Scientist: The design is a nanobody against NifW, the nitrogenase-stabilizing/protective protein of Gammaproteobacteria, with residues numbered sequentially along each chain.

Target: MEQALDYFEIGYESKFINEHRSQIVKRFNGNLILAKPDDWFAARRTLKNAYCKVQRSQFTKETRQACRGCTTCQRC

Starting nanobody: QVQLQESGGGLVQAGGSLRLSCAASRSLGLPLRWNWYRQPPGMQRELVATITLSGRTDYADSVKGRFTISRDRARNTVYLQMNSLKPEDTGVYYCNAFILILLGGDIYDYWGQGTQVTVSS

Backbone model:
Amino acid sequence: MEQALDYFEIGYESKFINEHRSQIVKRFNGNLILAKPDDWFAARRTLKNAYCKVQRSQFTKETRQACRGCTTCQRC
Amino acid sequence: QVQLQESGGGLVQAGGSLRLSCAASRSLGLPLRWNWYRQPPGMQRELVATITLSGRTDYADSVKGRFTISRDRARNTVYLQMNSLKPEDTGVYYCNAFILILLGGDIYDYWGQGTQVTVSS
Repeated sequence: MEQALDYFEIGYESKFINEHRSQIVKRFNGNLILAKPDDWFAARRTLKNAYCKVQRSQFTKETRQACRGCTTCQRC
Repeated sequence: QVQLQESGGGLVQAGGSLRLSCAASRSLGLPLRWNWYRQPPGMQRELVATITLSGRTDYADSVKGRFTISRDRARNTVYLQMNSLKPEDTGVYYCNAFILILLGGDIYDYWGQGTQVTVSS
């Protein structure tokens, strides 16, 4: 997983990866099957969206609302 | 299990052409990069050509203008078109791929068994 995130230049925190590895991998697989990316940018977007979806799922309802205007998944 | 299988090698006279193929046995992931290497007799294995997921290509200086790497995404197959072959192109040609495997979300390095190319003068 980390090798894929590094290859696609996706920022991540090691503690978050270790805590949520199975959830992130499950979303990686699902998103890749659905999107079937055919270039580096499409593949990067597909994997980043899966990673950010897991991050957002860990926030409380109030925290998610505060992040509505966030430009990066890391601030959510 | 992903297995790479090369074909298209053989004996050809100098100035001739060959087309090598490399097919993955099944589509279990996302191929991020395909490479062709060669190992001339008595020498170390050397990189010949690369094609990335985005379709960017790169070549060793010794083959630029003569060799072309291409791929068929639908068949999980990569090709090496070799034109204007020289005796110094003789060697075992290996297919190599870096594949993101869905089960672990990890990148694995796969190699074919190699195909012999012999260019006679």

How does it sit?

Colleague: It has no reliable placement on the target. All the structures and outcomes here are computed, and none is measured.

Scientist: We begin with L102→F in the binder's CDR3, where the leucine has no defined partners. What happens?

Colleague: It ranks far better and becomes the running best. F102 lies against the target's L32, I33, K36 and P37. The broad ring probably finds enough nonpolar surface there to settle the loop.

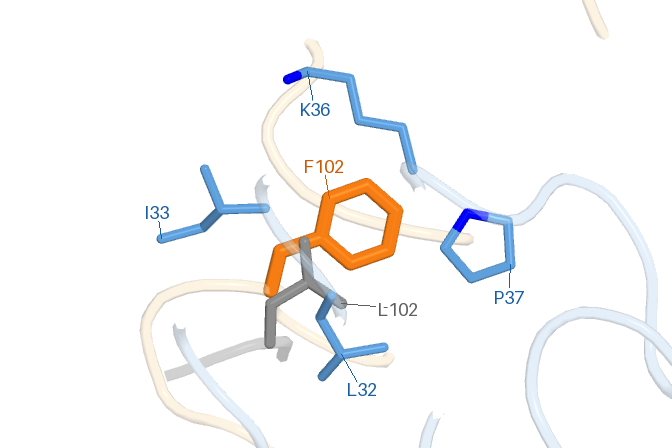
L102→F beside target L32, I33, K36 and P37, with the old binder overlaid on the new pose, the old side chain gray, the new orange and target residues blue. Dashes in these pictures mark polar contacts in a single prediction; the text follows the consensus of the predictions, so the two can differ.

Scientist: What about L53→K + L100→Y + G105→W + I107→N? On the target, CDR2's L53 touches D39 and W40, L100 meets F8 and L32, G105's backbone hydrogen-bonds to N29, and I107 covers Q3, A4 and Y7.

Colleague: Predicted affinity is much lower, and the pose becomes uncertain. Three nonpolar contact residues gain polar groups while a glycine becomes bulky, so any could be responsible.

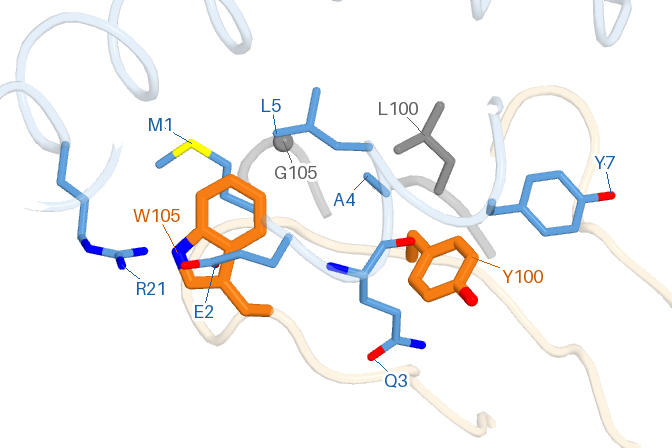
G105→W and L100→Y overlaid on the earlier pose, near target M1, A4 and Y7.

Scientist: Take T52→S + F102→V + D106→E + I107→L. T52 has no lasting contact, D106 hydrogen-bonds to the backbone of target M1 and A4, and F102 and I107 sit as before.

Colleague: That ranks far worse, with no dependable pose. Valine may be too short to replace the ring, though this round cannot separate the changes.

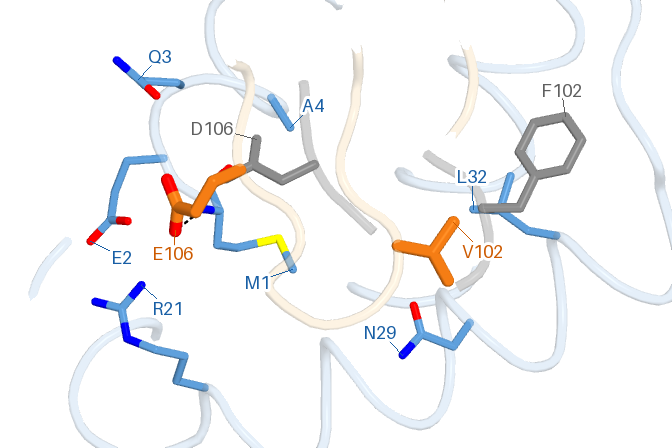
F102→V and D106→E with target M1, A4, N29 and L32.

Scientist: And L30→R + L32→F + F102→L + L103→Y? In CDR1, L30 touches target D38 and the binder's L32 meets Y7 and F8. F102 holds its patch, while L103 touches I33 and makes a backbone hydrogen bond to N29.

Colleague: This is expected to be a much weaker binder, and its placement is unclear. It restores the leucine of the unplaced starting design, a plausible cause, but the other changes could contribute.

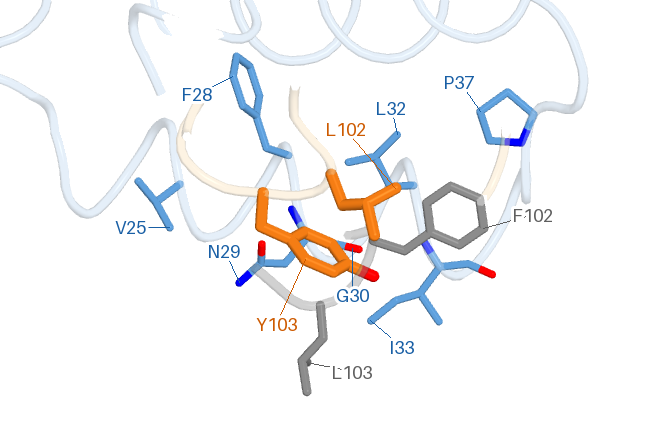
F102→L and L103→Y overlaid on the earlier pose, near target N29, L32 and I33.

Scientist: How does D106→E do alone, given the aspartate's bonds to target M1 and A4?

Colleague: It ranks worse. Glutamate bonds to M1 and rests against it, but the A4 bond goes, as do the backbone bonds from L103 and G105 to target N29. The extra methylene may displace this version of the loop.

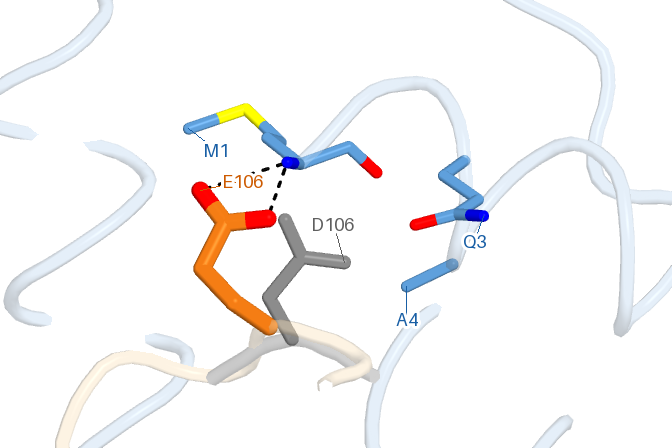
D106→E with target M1, Q3 and A4.

Scientist: Next is L28→G + G104→D + G105→I + I107→L. The binder's L28 has no regular partner, G104 grazes target N29, G105 bonds to it, and I107 covers Q3, A4 and Y7.

Colleague: The set is expected to enhance affinity, and becomes the running best. I105 contacts target M1, V25 and F28, and forms a backbone-to-backbone hydrogen bond with M1. L107 keeps A4 and Y7, D104 brushes M1 and V25, and G28 stays free. Elsewhere, L53, S54 and F98 gain target D38, D39 and Y7 respectively, while L30 loses D38, L100 loses F8 and F102 loses K36. Isoleucine covering nonpolar surface that glycine cannot is an attractive explanation, but it is not isolated.

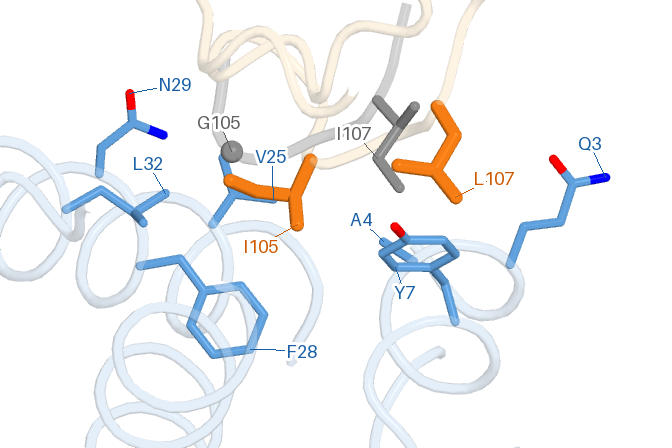
G105→I and I107→L with target A4, Y7, V25 and F28.

Scientist: Now T52→S + L103→D + D106→E. T52 still lacks a partner, L103 skims target V25, and D106 bonds to M1's backbone.

Colleague: Predicted affinity is about the same, so the running best stays. E106 retains the bond, S52 grazes target Y7, and D103 brushes V25 and N29. The contacts just gained by L53, S54 and F98 give way to others from L30, L32 and L53, perhaps an even trade.

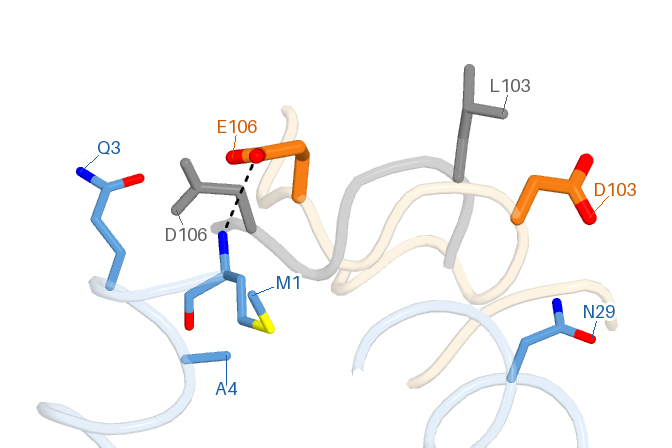
D106→E and L103→D with target M1, A4 and N29.

Scientist: What of F102→I? The phenylalanine now has a backbone hydrogen bond to target N29 and leans on target L32.

Colleague: It is inferior by the score. Isoleucine touches N29 but loses both the bond and the L32 contact. Branching close to the backbone may fit poorly here.

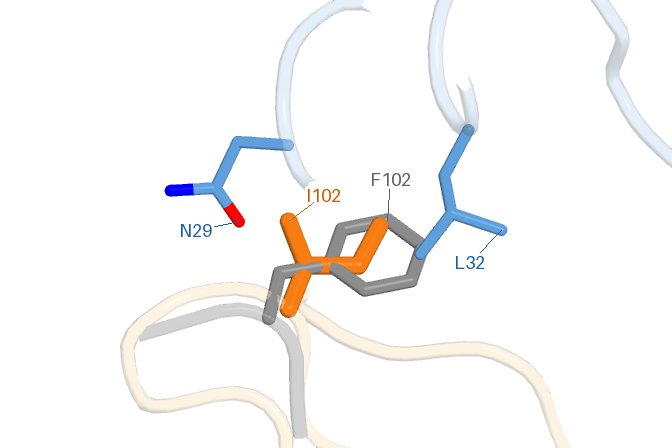
F102→I with target N29 and L32.

Scientist: Consider L30→V + L53→Y + L100→A + D104→Y. L53 rests on target D38 and D39. The others touch lightly: L30 at P37 and A43, L100 at A4, F8, L32 and L47, and D104 at M1 and V25.

Colleague: They rank far worse, leaving no trustworthy pose. Alanine could leave a hollow, or the tyrosines could crowd the interface; the cause is unresolved.

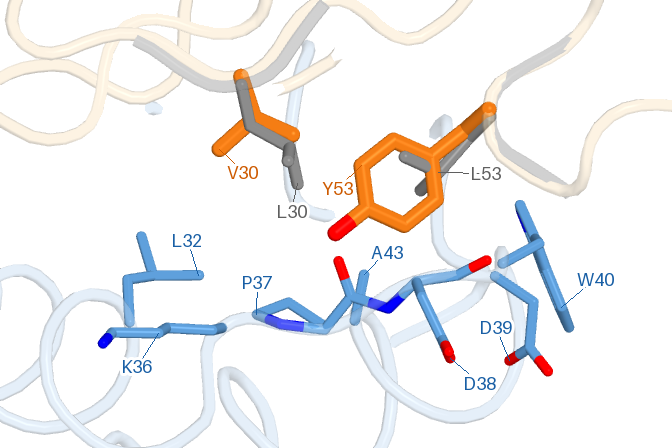
L53→Y and L30→V overlaid on the earlier pose, near target P37, D38, D39 and A43.

Scientist: Suppose D106→E comes alone again, now that the aspartate bonds only to target M1's backbone.

Colleague: The ranking is essentially unchanged, and it is not kept. Glutamate makes the same bond. The bonds it disrupted earlier are already absent, which may explain the tolerance.

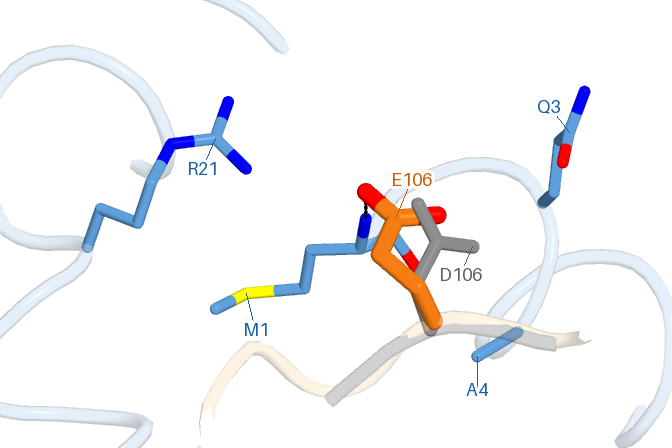
D106→E with target M1, Q3, A4 and R21.

Scientist: And F102→Q, replacing the residue that meets target N29 and L32?

Colleague: It is level by the score, so phenylalanine stays. Glutamine hydrogen-bonds to N29 and contacts both residues, while L30 gains target P37 and L100 gains F8 and F28. In this version of the loop, preserving those interactions seems to matter more than having a ring.

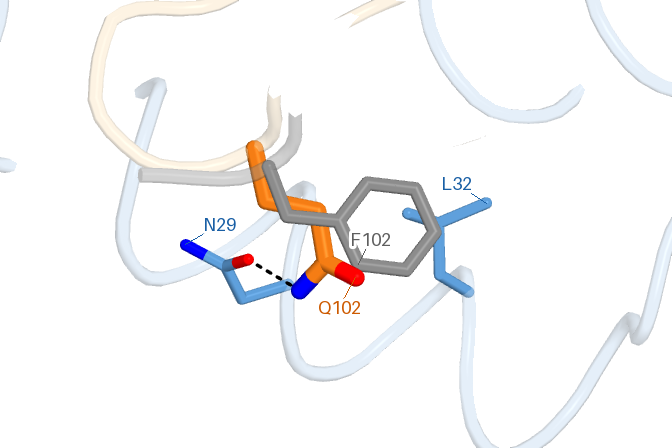
F102→Q with target N29 and L32.

Scientist: Then comes L103→I + I105→E + L107→F. L103 grazes target V25, I105 sits on M1, V25 and F28, and L107 on A4 and Y7.

Colleague: That is expected to reduce affinity sharply, and no clear pose remains. Burying a carboxylate against nonpolar residues is costly, making E105 a suspect, though F107 might also be too large.

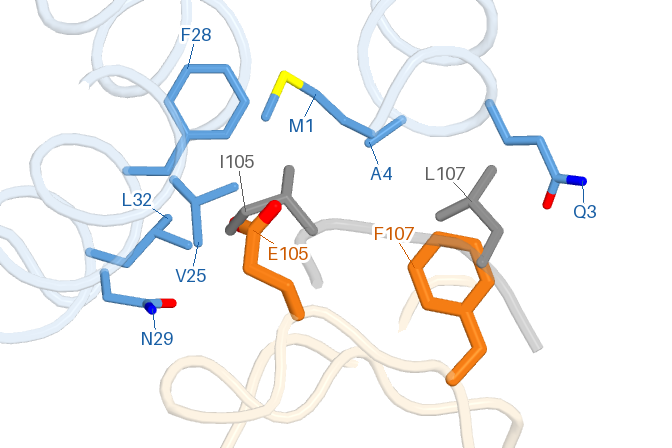
I105→E and L107→F with target M1, A4, V25 and F28.

Scientist: How about G29→I + I101→D + L103→D? The binder's G29 and I101 have no persistent contacts, and L103 only skims target V25.

Colleague: This ranks better and is carried forward as the running best. I29 and D101 remain free, D103 brushes target V25 and N29, and L100 firms up against target L32. These contacts do little to explain the gain. Aspartates may suit exposed loop positions, but no single change can take the credit.

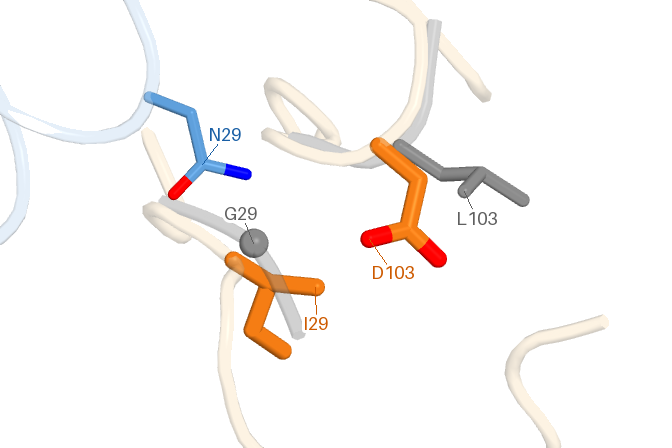
L103→D and G29→I with target N29.

Scientist: What follows from L100→G + I105→V + D106→E? L100 rests on target L32, I105 on M1, V25 and F28, and D106 lightly touches M1, Q3 and A4.

Colleague: Predicted affinity is far lower, with the placement in doubt. Since glutamate was recently tolerated, trimming the two hydrophobic side chains is the likelier cause.

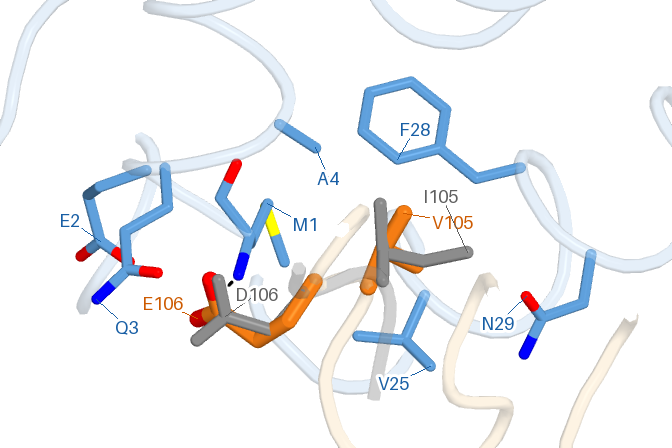
I105→V and D106→E with target M1, A4, V25 and F28.

Scientist: Take L32→K + L53→P + D104→T + I105→P. The binder's L32 meets target Y7 and F8, L53 meets D38 and D39, D104 grazes M1 and V25, and I105 has its nonpolar contacts and backbone bond to M1.

Colleague: The result is greatly inferior by the score and cannot be placed reliably. Prolines constrain the backbone and cannot donate hydrogen bonds, while lysine brings charge to an aromatic patch. Any of these might contribute.

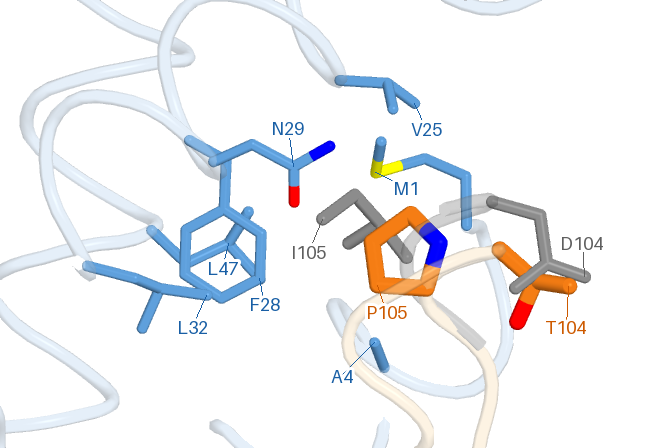
I105→P and D104→T with target M1, V25, F28 and N29.

Scientist: What about the binder's L32→W alone, where leucine lies against target Y7 and F8?

Colleague: It ranks far worse, and the pose is no longer credible. Tryptophan is hydrophobic too, so its size or shape is probably the problem.

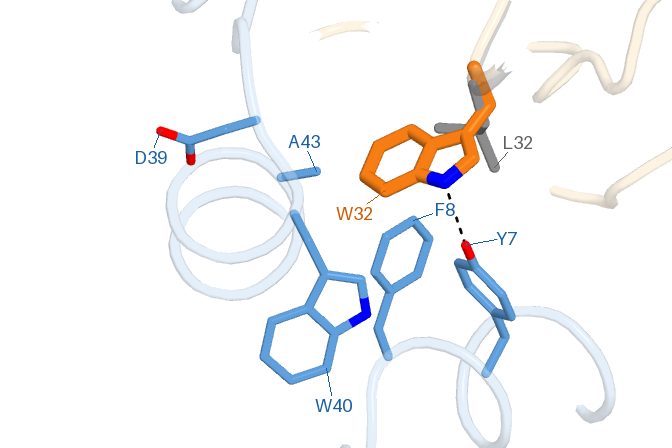
Binder L32→W overlaid with the old side chain, near target Y7, F8 and W40.

Scientist: Which design comes out best overall?

Colleague: The one carrying L28→G + G29→I + I101→D + L102→F + L103→D + G104→D + G105→I + I107→L. It ranks far better than the start, and its modelled interface is confident.

Final nanobody: QVQLQESGGGLVQAGGSLRLSCAASRSGILPLRWNWYRQPPGMQRELVATITLSGRTDYADSVKGRFTISRDRARNTVYLQMNSLKPEDTGVYYCNAFILDFDDIDLYDYWGQGTQVTVSS

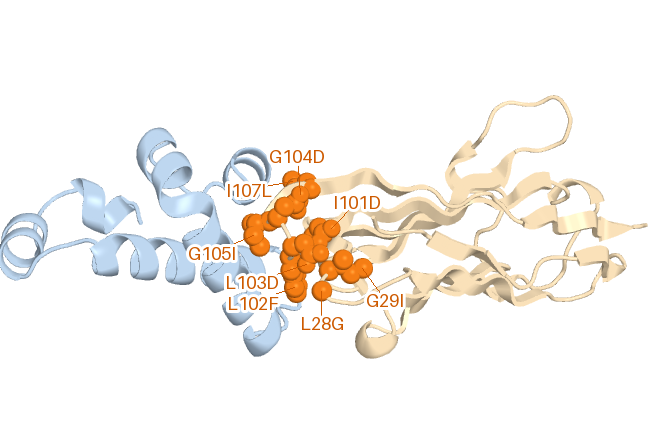
The final complex, with the target pale blue, the binder pale orange and side chains differing from the start as orange spheres.

Scientist: So what does this target want from a binder?

Colleague: The predictions favor mostly hydrophobic coverage of its helices, led by CDR3. Binder I105 covers M1, V25 and F28, L107 covers A4 and Y7, F98 meets Y7, and L100 meets the target's L32. Position 102 favors phenylalanine against L32 and I33, with glutamine comparable in the one setting tried. Backbone hydrogen bonds from 102 to N29 and 105 to M1 complete that surface.

CDR1's L32 fits against Y7 and F8, while L53, S54 and framework R73 meet the target's D38–D39 loop. Aspartates are accommodated at binder positions 101, 103 and 104, and glutamate at 106 offers no predicted gain.

The clearest things to avoid are tryptophan at binder position 32 and isoleucine at 102. Shrinking L100 or I105, or putting charge or proline at the hydrophobic contacts, also looks unfavorable, though that evidence comes only from combined changes.